Interviewer: A phenylalanine on a largely hydrophobic helix marks this site on the fluoride ion transporter CrcB from Actinomycetota.

The target is: MSRRPAAPSALVVSGLTELAAGALSGWVYTAVKRDPKSLRGLGVRAPHRIRQWHLDLAMLGGFTAICGIAVPDAPRLTTAALAVGAWTNAFAFLPLAFRPDLEDRPIYAAPVAASFVATSIGFCGIARTAYLRYRGA

The starting minibinder is: DERTEEVASATLARLSFVASESIEDGLLDDDDAKIEGYLGFLIFAFGRPFREAFTAKLDKEDSPAAEALRRILRKVLRSL

How are edits judged?

Designer: Each is compared with the reference, the best design so far. All structures and changes in binding are computed, with no measurement to confirm them.

Interviewer: What does L to G at position 27, in the binder's second helix, do?

Designer: Computed binding goes down sharply, so leucine stays. It rests against target R51, whereas the glycine variant cannot be placed reliably. Losing the side chain may both remove that contact and loosen the helix.

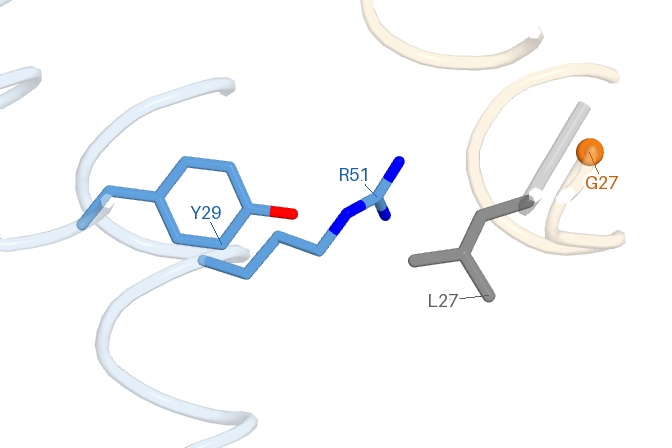
L to G at position 27, with the old side chain gray, the new residue orange and target Y29 and R51 blue. Throughout, dashed lines are the polar contacts of just the one model drawn; some don't hold up in repeat predictions, and the text doesn't count them.

Interviewer: And R to T at position 14, in the first helix?

Designer: It ranks far higher and becomes the reference. Arginine leans on target L19, while threonine only grazes A58, M59, G62 and I66. Binder R3 and V7 gain target I69, and binder F17 gains A58, though contacts with target L60 and A127 lapse. The smaller residue probably lets the first helix settle closer.

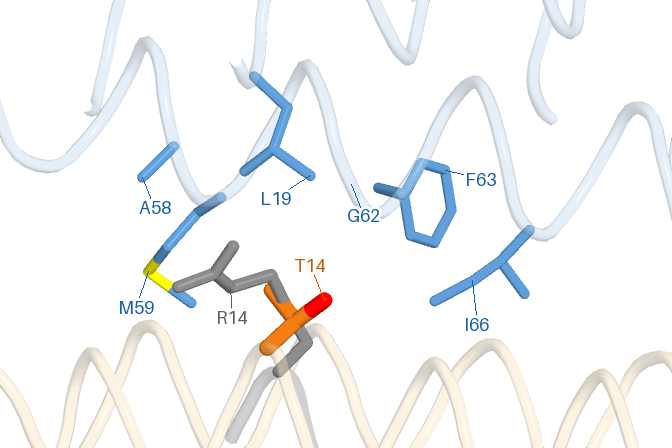
R to T at position 14, near target L19, A58, M59, G62 and I66.

Interviewer: What about D to Y at position 25?

Designer: That is predicted to be very damaging and is dropped. Aspartate, ending the first helix, hydrogen-bonds to target Y29 and forms a salt bridge with K33. Tyrosine touches both but makes neither bond, suggesting that bulk cannot replace polar pairing here.

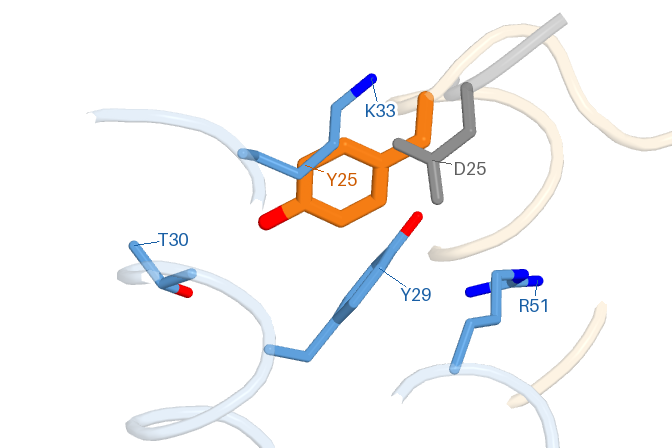
D to Y at position 25, beside target Y29, K33 and R51.

Interviewer: Early in that helix, how does R to L at position 3 fare?

Designer: It ranks far lower. Arginine spans target I69, A70 and P72, despite the like charge of R133 nearby. Leucine reaches only I69, and binder Y38 loses its hydrogen bonds to the target backbone.

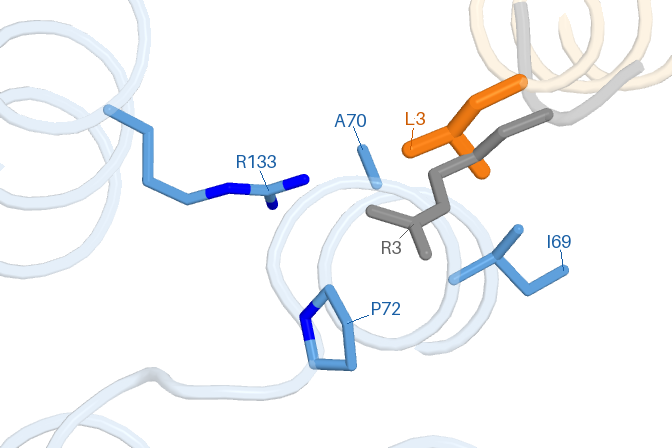
R to L at position 3, with target I69, A70, P72 and R133.

Interviewer: And R to Y at position 3?

Designer: It is inferior by the score, so arginine remains. Tyrosine keeps target I69 and P72 but, like leucine, misses A70, which may be the contact that matters.

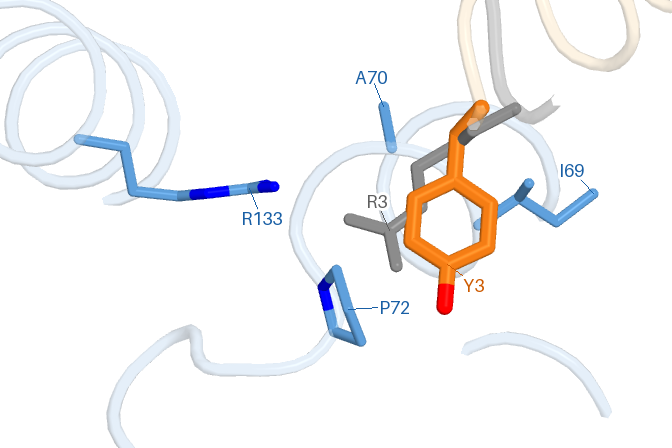
R to Y at position 3, near target I69, A70 and P72.

Interviewer: What happens with L to Q at position 27?

Designer: It is predicted to be tolerated, with no gain, and the reference stands. Glutamine lies against target R51 as leucine does, so covering that residue may matter more than being hydrophobic.

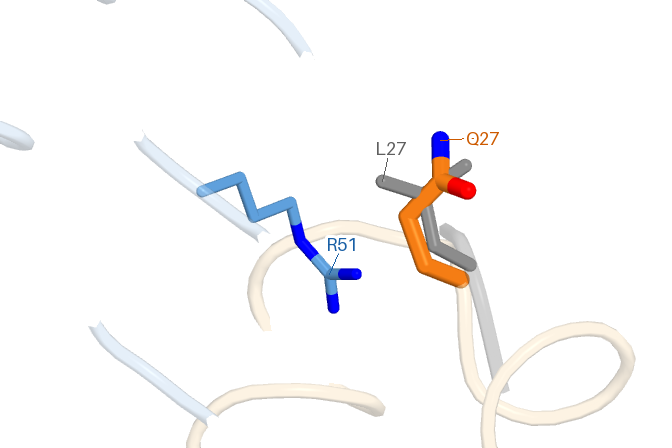
L to Q at position 27, beside target R51.

Interviewer: What about E to A at position 21 together with F to T at position 41?

Designer: The pair is expected to hurt greatly, and neither is kept. In the first helix, alanine gives up glutamate's hydrogen bond to target H54 and its contact with Y29. In the second, threonine retains target F63 but loses F123, I126 and A127. Either loss could be responsible.

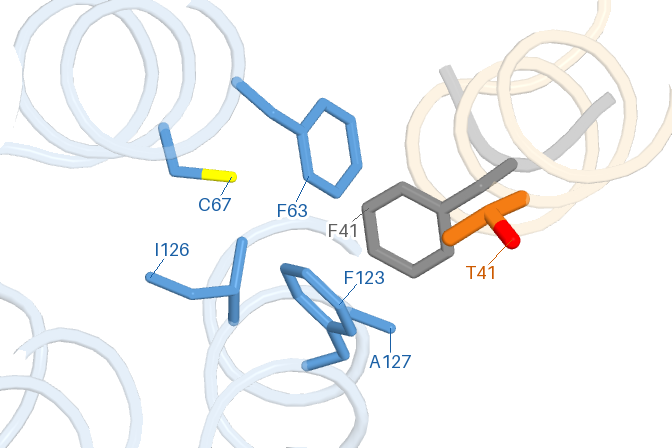
F to T at position 41, facing target F63, F123, I126 and A127.

Interviewer: And E to R at position 2?

Designer: Computed binding is about unchanged, so glutamate stays. It only brushes the target's R3, and arginine finds no lasting partner, which probably explains why reversing the charge matters little.

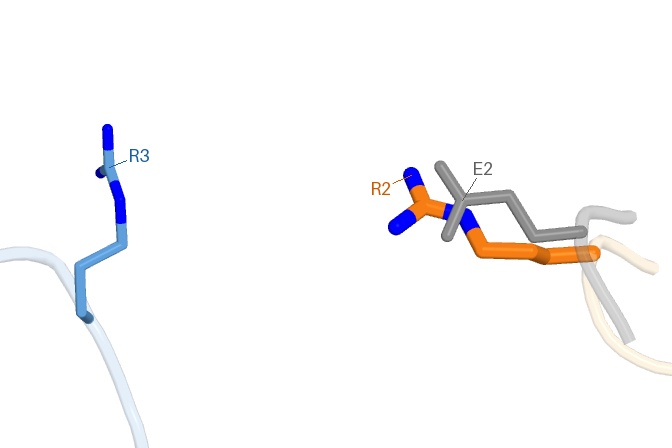
E to R at position 2, near the target's R3.

Interviewer: How does F to W at position 46, in the second helix, compare?

Designer: It is far inferior by the score and is discarded. Phenylalanine nestles among target A70, V71, I126 and A130. Tryptophan keeps only A70 and V71, and binder F41 also loses I126. The larger ring seems to fit poorly between these target helices.

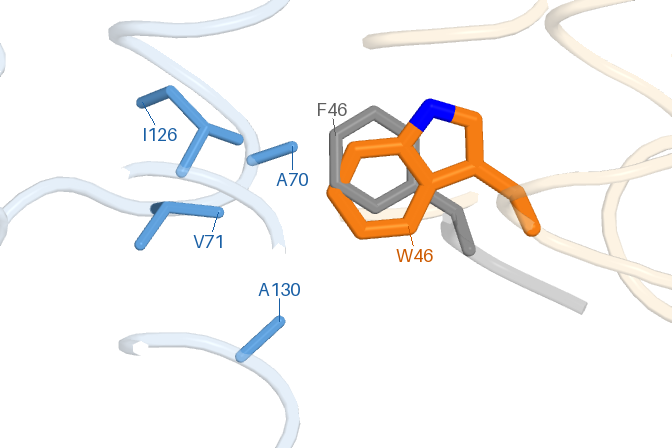
F to W at position 46, among target A70, V71, I126 and A130.

Interviewer: What of R to K at position 3 with E to R at position 21?

Designer: Computed binding goes down, and the reference holds. Lysine keeps target I69 and A70 but loses P72. The new arginine still hydrogen-bonds to target H54, yet brings positive charge near K33. Repulsion is plausible, though this trial does not separate the edits.

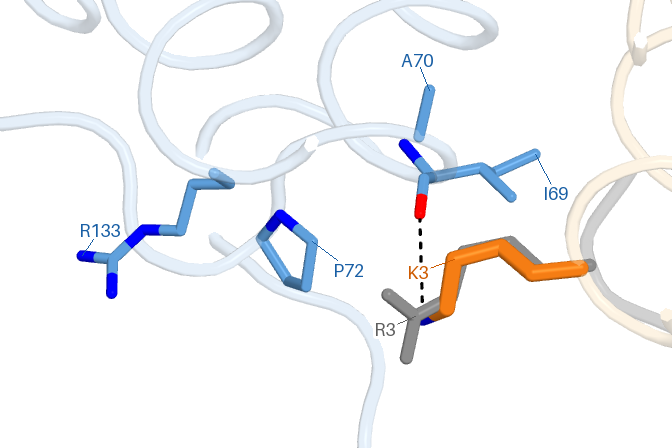
R to K at position 3, with target I69, A70, P72 and R133.

Interviewer: And F to M at position 17, in the first helix?

Designer: It ranks about level and is not adopted. Phenylalanine rests on target A58, while methionine skims A58 and L19. The ring apparently contributes little.

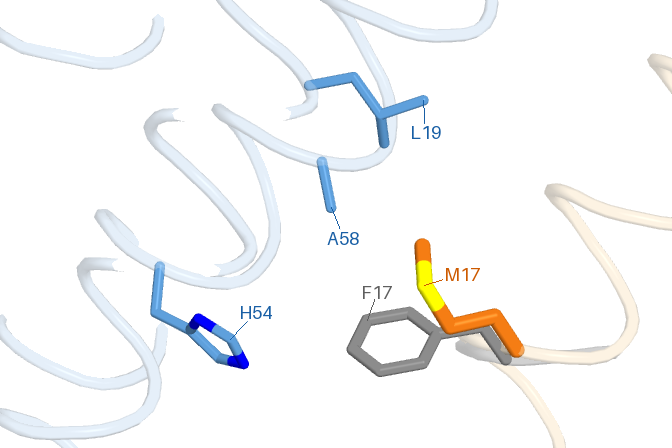
F to M at position 17, near target L19, H54 and A58.

Interviewer: Next door, what does V to I at position 18 do?

Designer: It is predicted to be tolerated without benefit, so valine stays. Both branched side chains meet target M59. Binder Y38 loses its hydrogen bond to the M59 backbone at no evident cost.

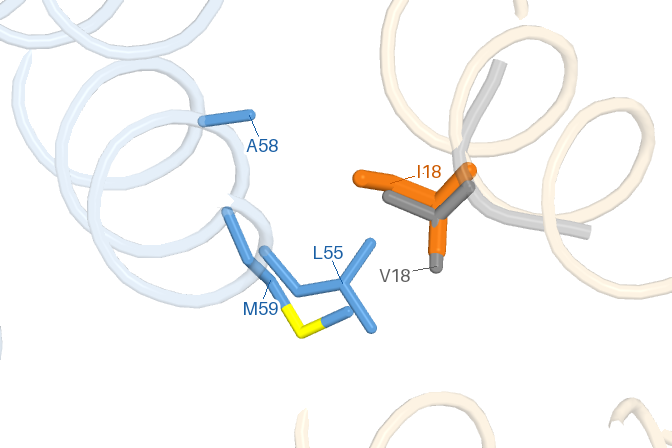
V to I at position 18, beside target L55, A58 and M59.

Interviewer: What about E to L at position 6 with F to W at position 41?

Designer: Together they are predicted to be advantageous, and both enter the reference. Leucine sits against target I69, which glutamate hardly reaches. Tryptophan keeps target F63, F123, I126 and A127 and adds C67. Both plausibly bury more hydrophobic surface, but neither can be credited alone.

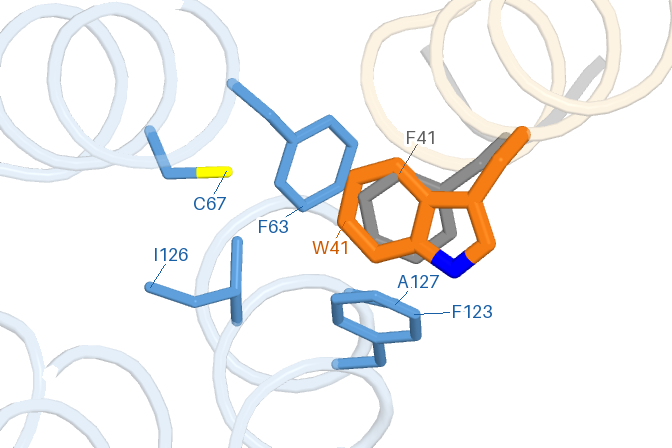
F to W at position 41, facing target F63, C67, F123, I126 and A127.

Interviewer: And L to A at position 42?

Designer: Computed binding goes up, making this the reference. Leucine presses on target F63, while alanine scarcely meets it. Binder T11 now reaches F63, T14 engages target M59, and binder R3 hydrogen-bonds to the I69 backbone. Some other contacts lapse, but less bulk may let the binder close around F63.

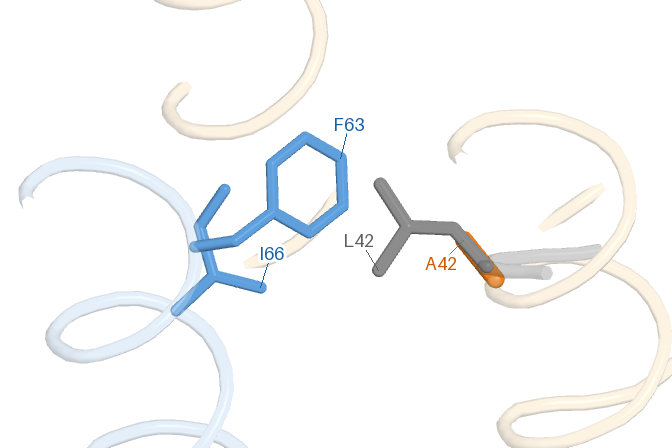
L to A at position 42, beside target F63 and I66.

Interviewer: How does R to K at position 3 fare alone?

Designer: It ranks about the same, and arginine is retained. Lysine lacks the backbone hydrogen bond and the contact with target P72, but touches I69 and A70. That points to position 21 as the likelier problem in the earlier pair, although the reference has since changed.

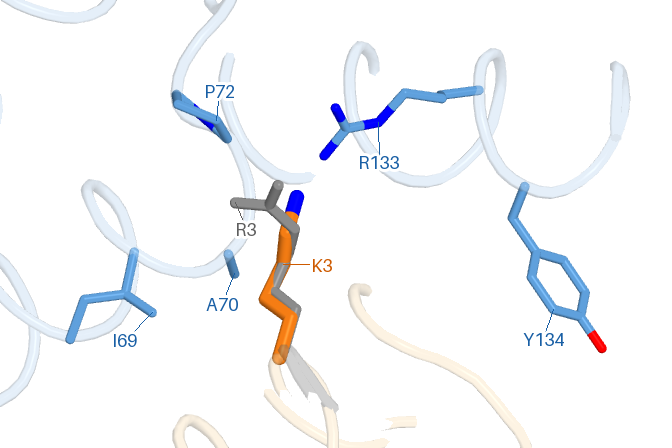
R to K at position 3, near target I69, A70, P72, R133 and Y134.

Interviewer: And E to Q at position 21 with W to F at position 41?

Designer: Computed binding hardly moves, so the reference stands. Glutamine keeps target L55 and trades H54 for Y29. Phenylalanine keeps target C67, F123 and I126 but loses F63, A127 and tryptophan's hydrogen bond to the F123 backbone. The contacts do not explain why these losses cost so little.

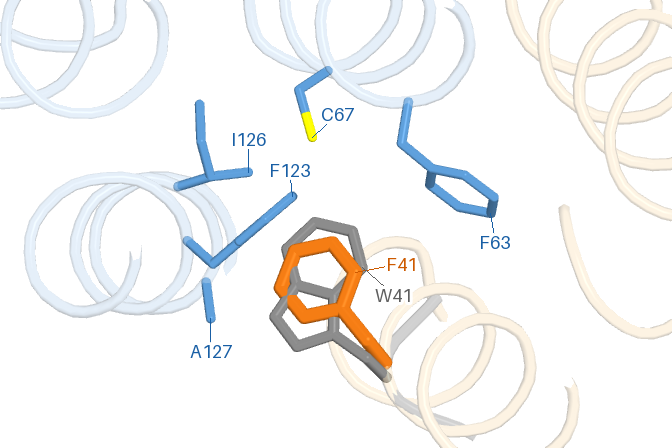
W to F at position 41, facing target F63, C67, F123, I126 and A127.

Interviewer: Which design is best overall?

Designer: The one combining R to T at position 14, E to L at position 6, F to W at position 41 and L to A at position 42. It ranks far higher than the start, and its interface is predicted with confidence.

Its sequence is: DERTELVASATLATLSFVASESIEDGLLDDDDAKIEGYLGWAIFAFGRPFREAFTAKLDKEDSPAAEALRRILRKVLRSL

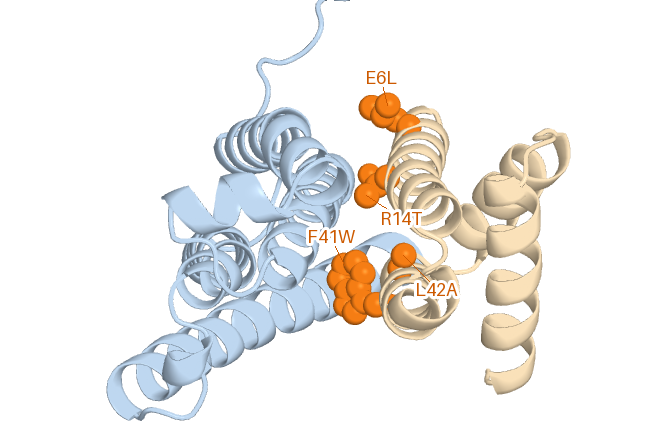
The final complex, with the target pale blue, the binder pale orange and side chains that differ from the start as orange spheres.

Interviewer: What does this target want from a binder?

Designer: The predictions favor a hydrophobic face over target M59 and F63, supplied by binder L15, V18 and Y38, with small residues at positions 14 and 42. They favor an aromatic ring at 41 against target F123 and I126, phenylalanine at 46, and possibly leucine at 6.

At one end, position 3 suits a long, flexible, positive side chain that reaches target A70. At the other, position 25 suits aspartate, pairing with target Y29 and K33, while leucine or glutamine at 27 covers target R51.

The predictions argue against glycine at 27, tyrosine at 25, leucine or tyrosine at 3, arginine at 14 and tryptophan at 46. Alanine or arginine at 21 and threonine at 41 are also suspect, though each appears only in a paired edit.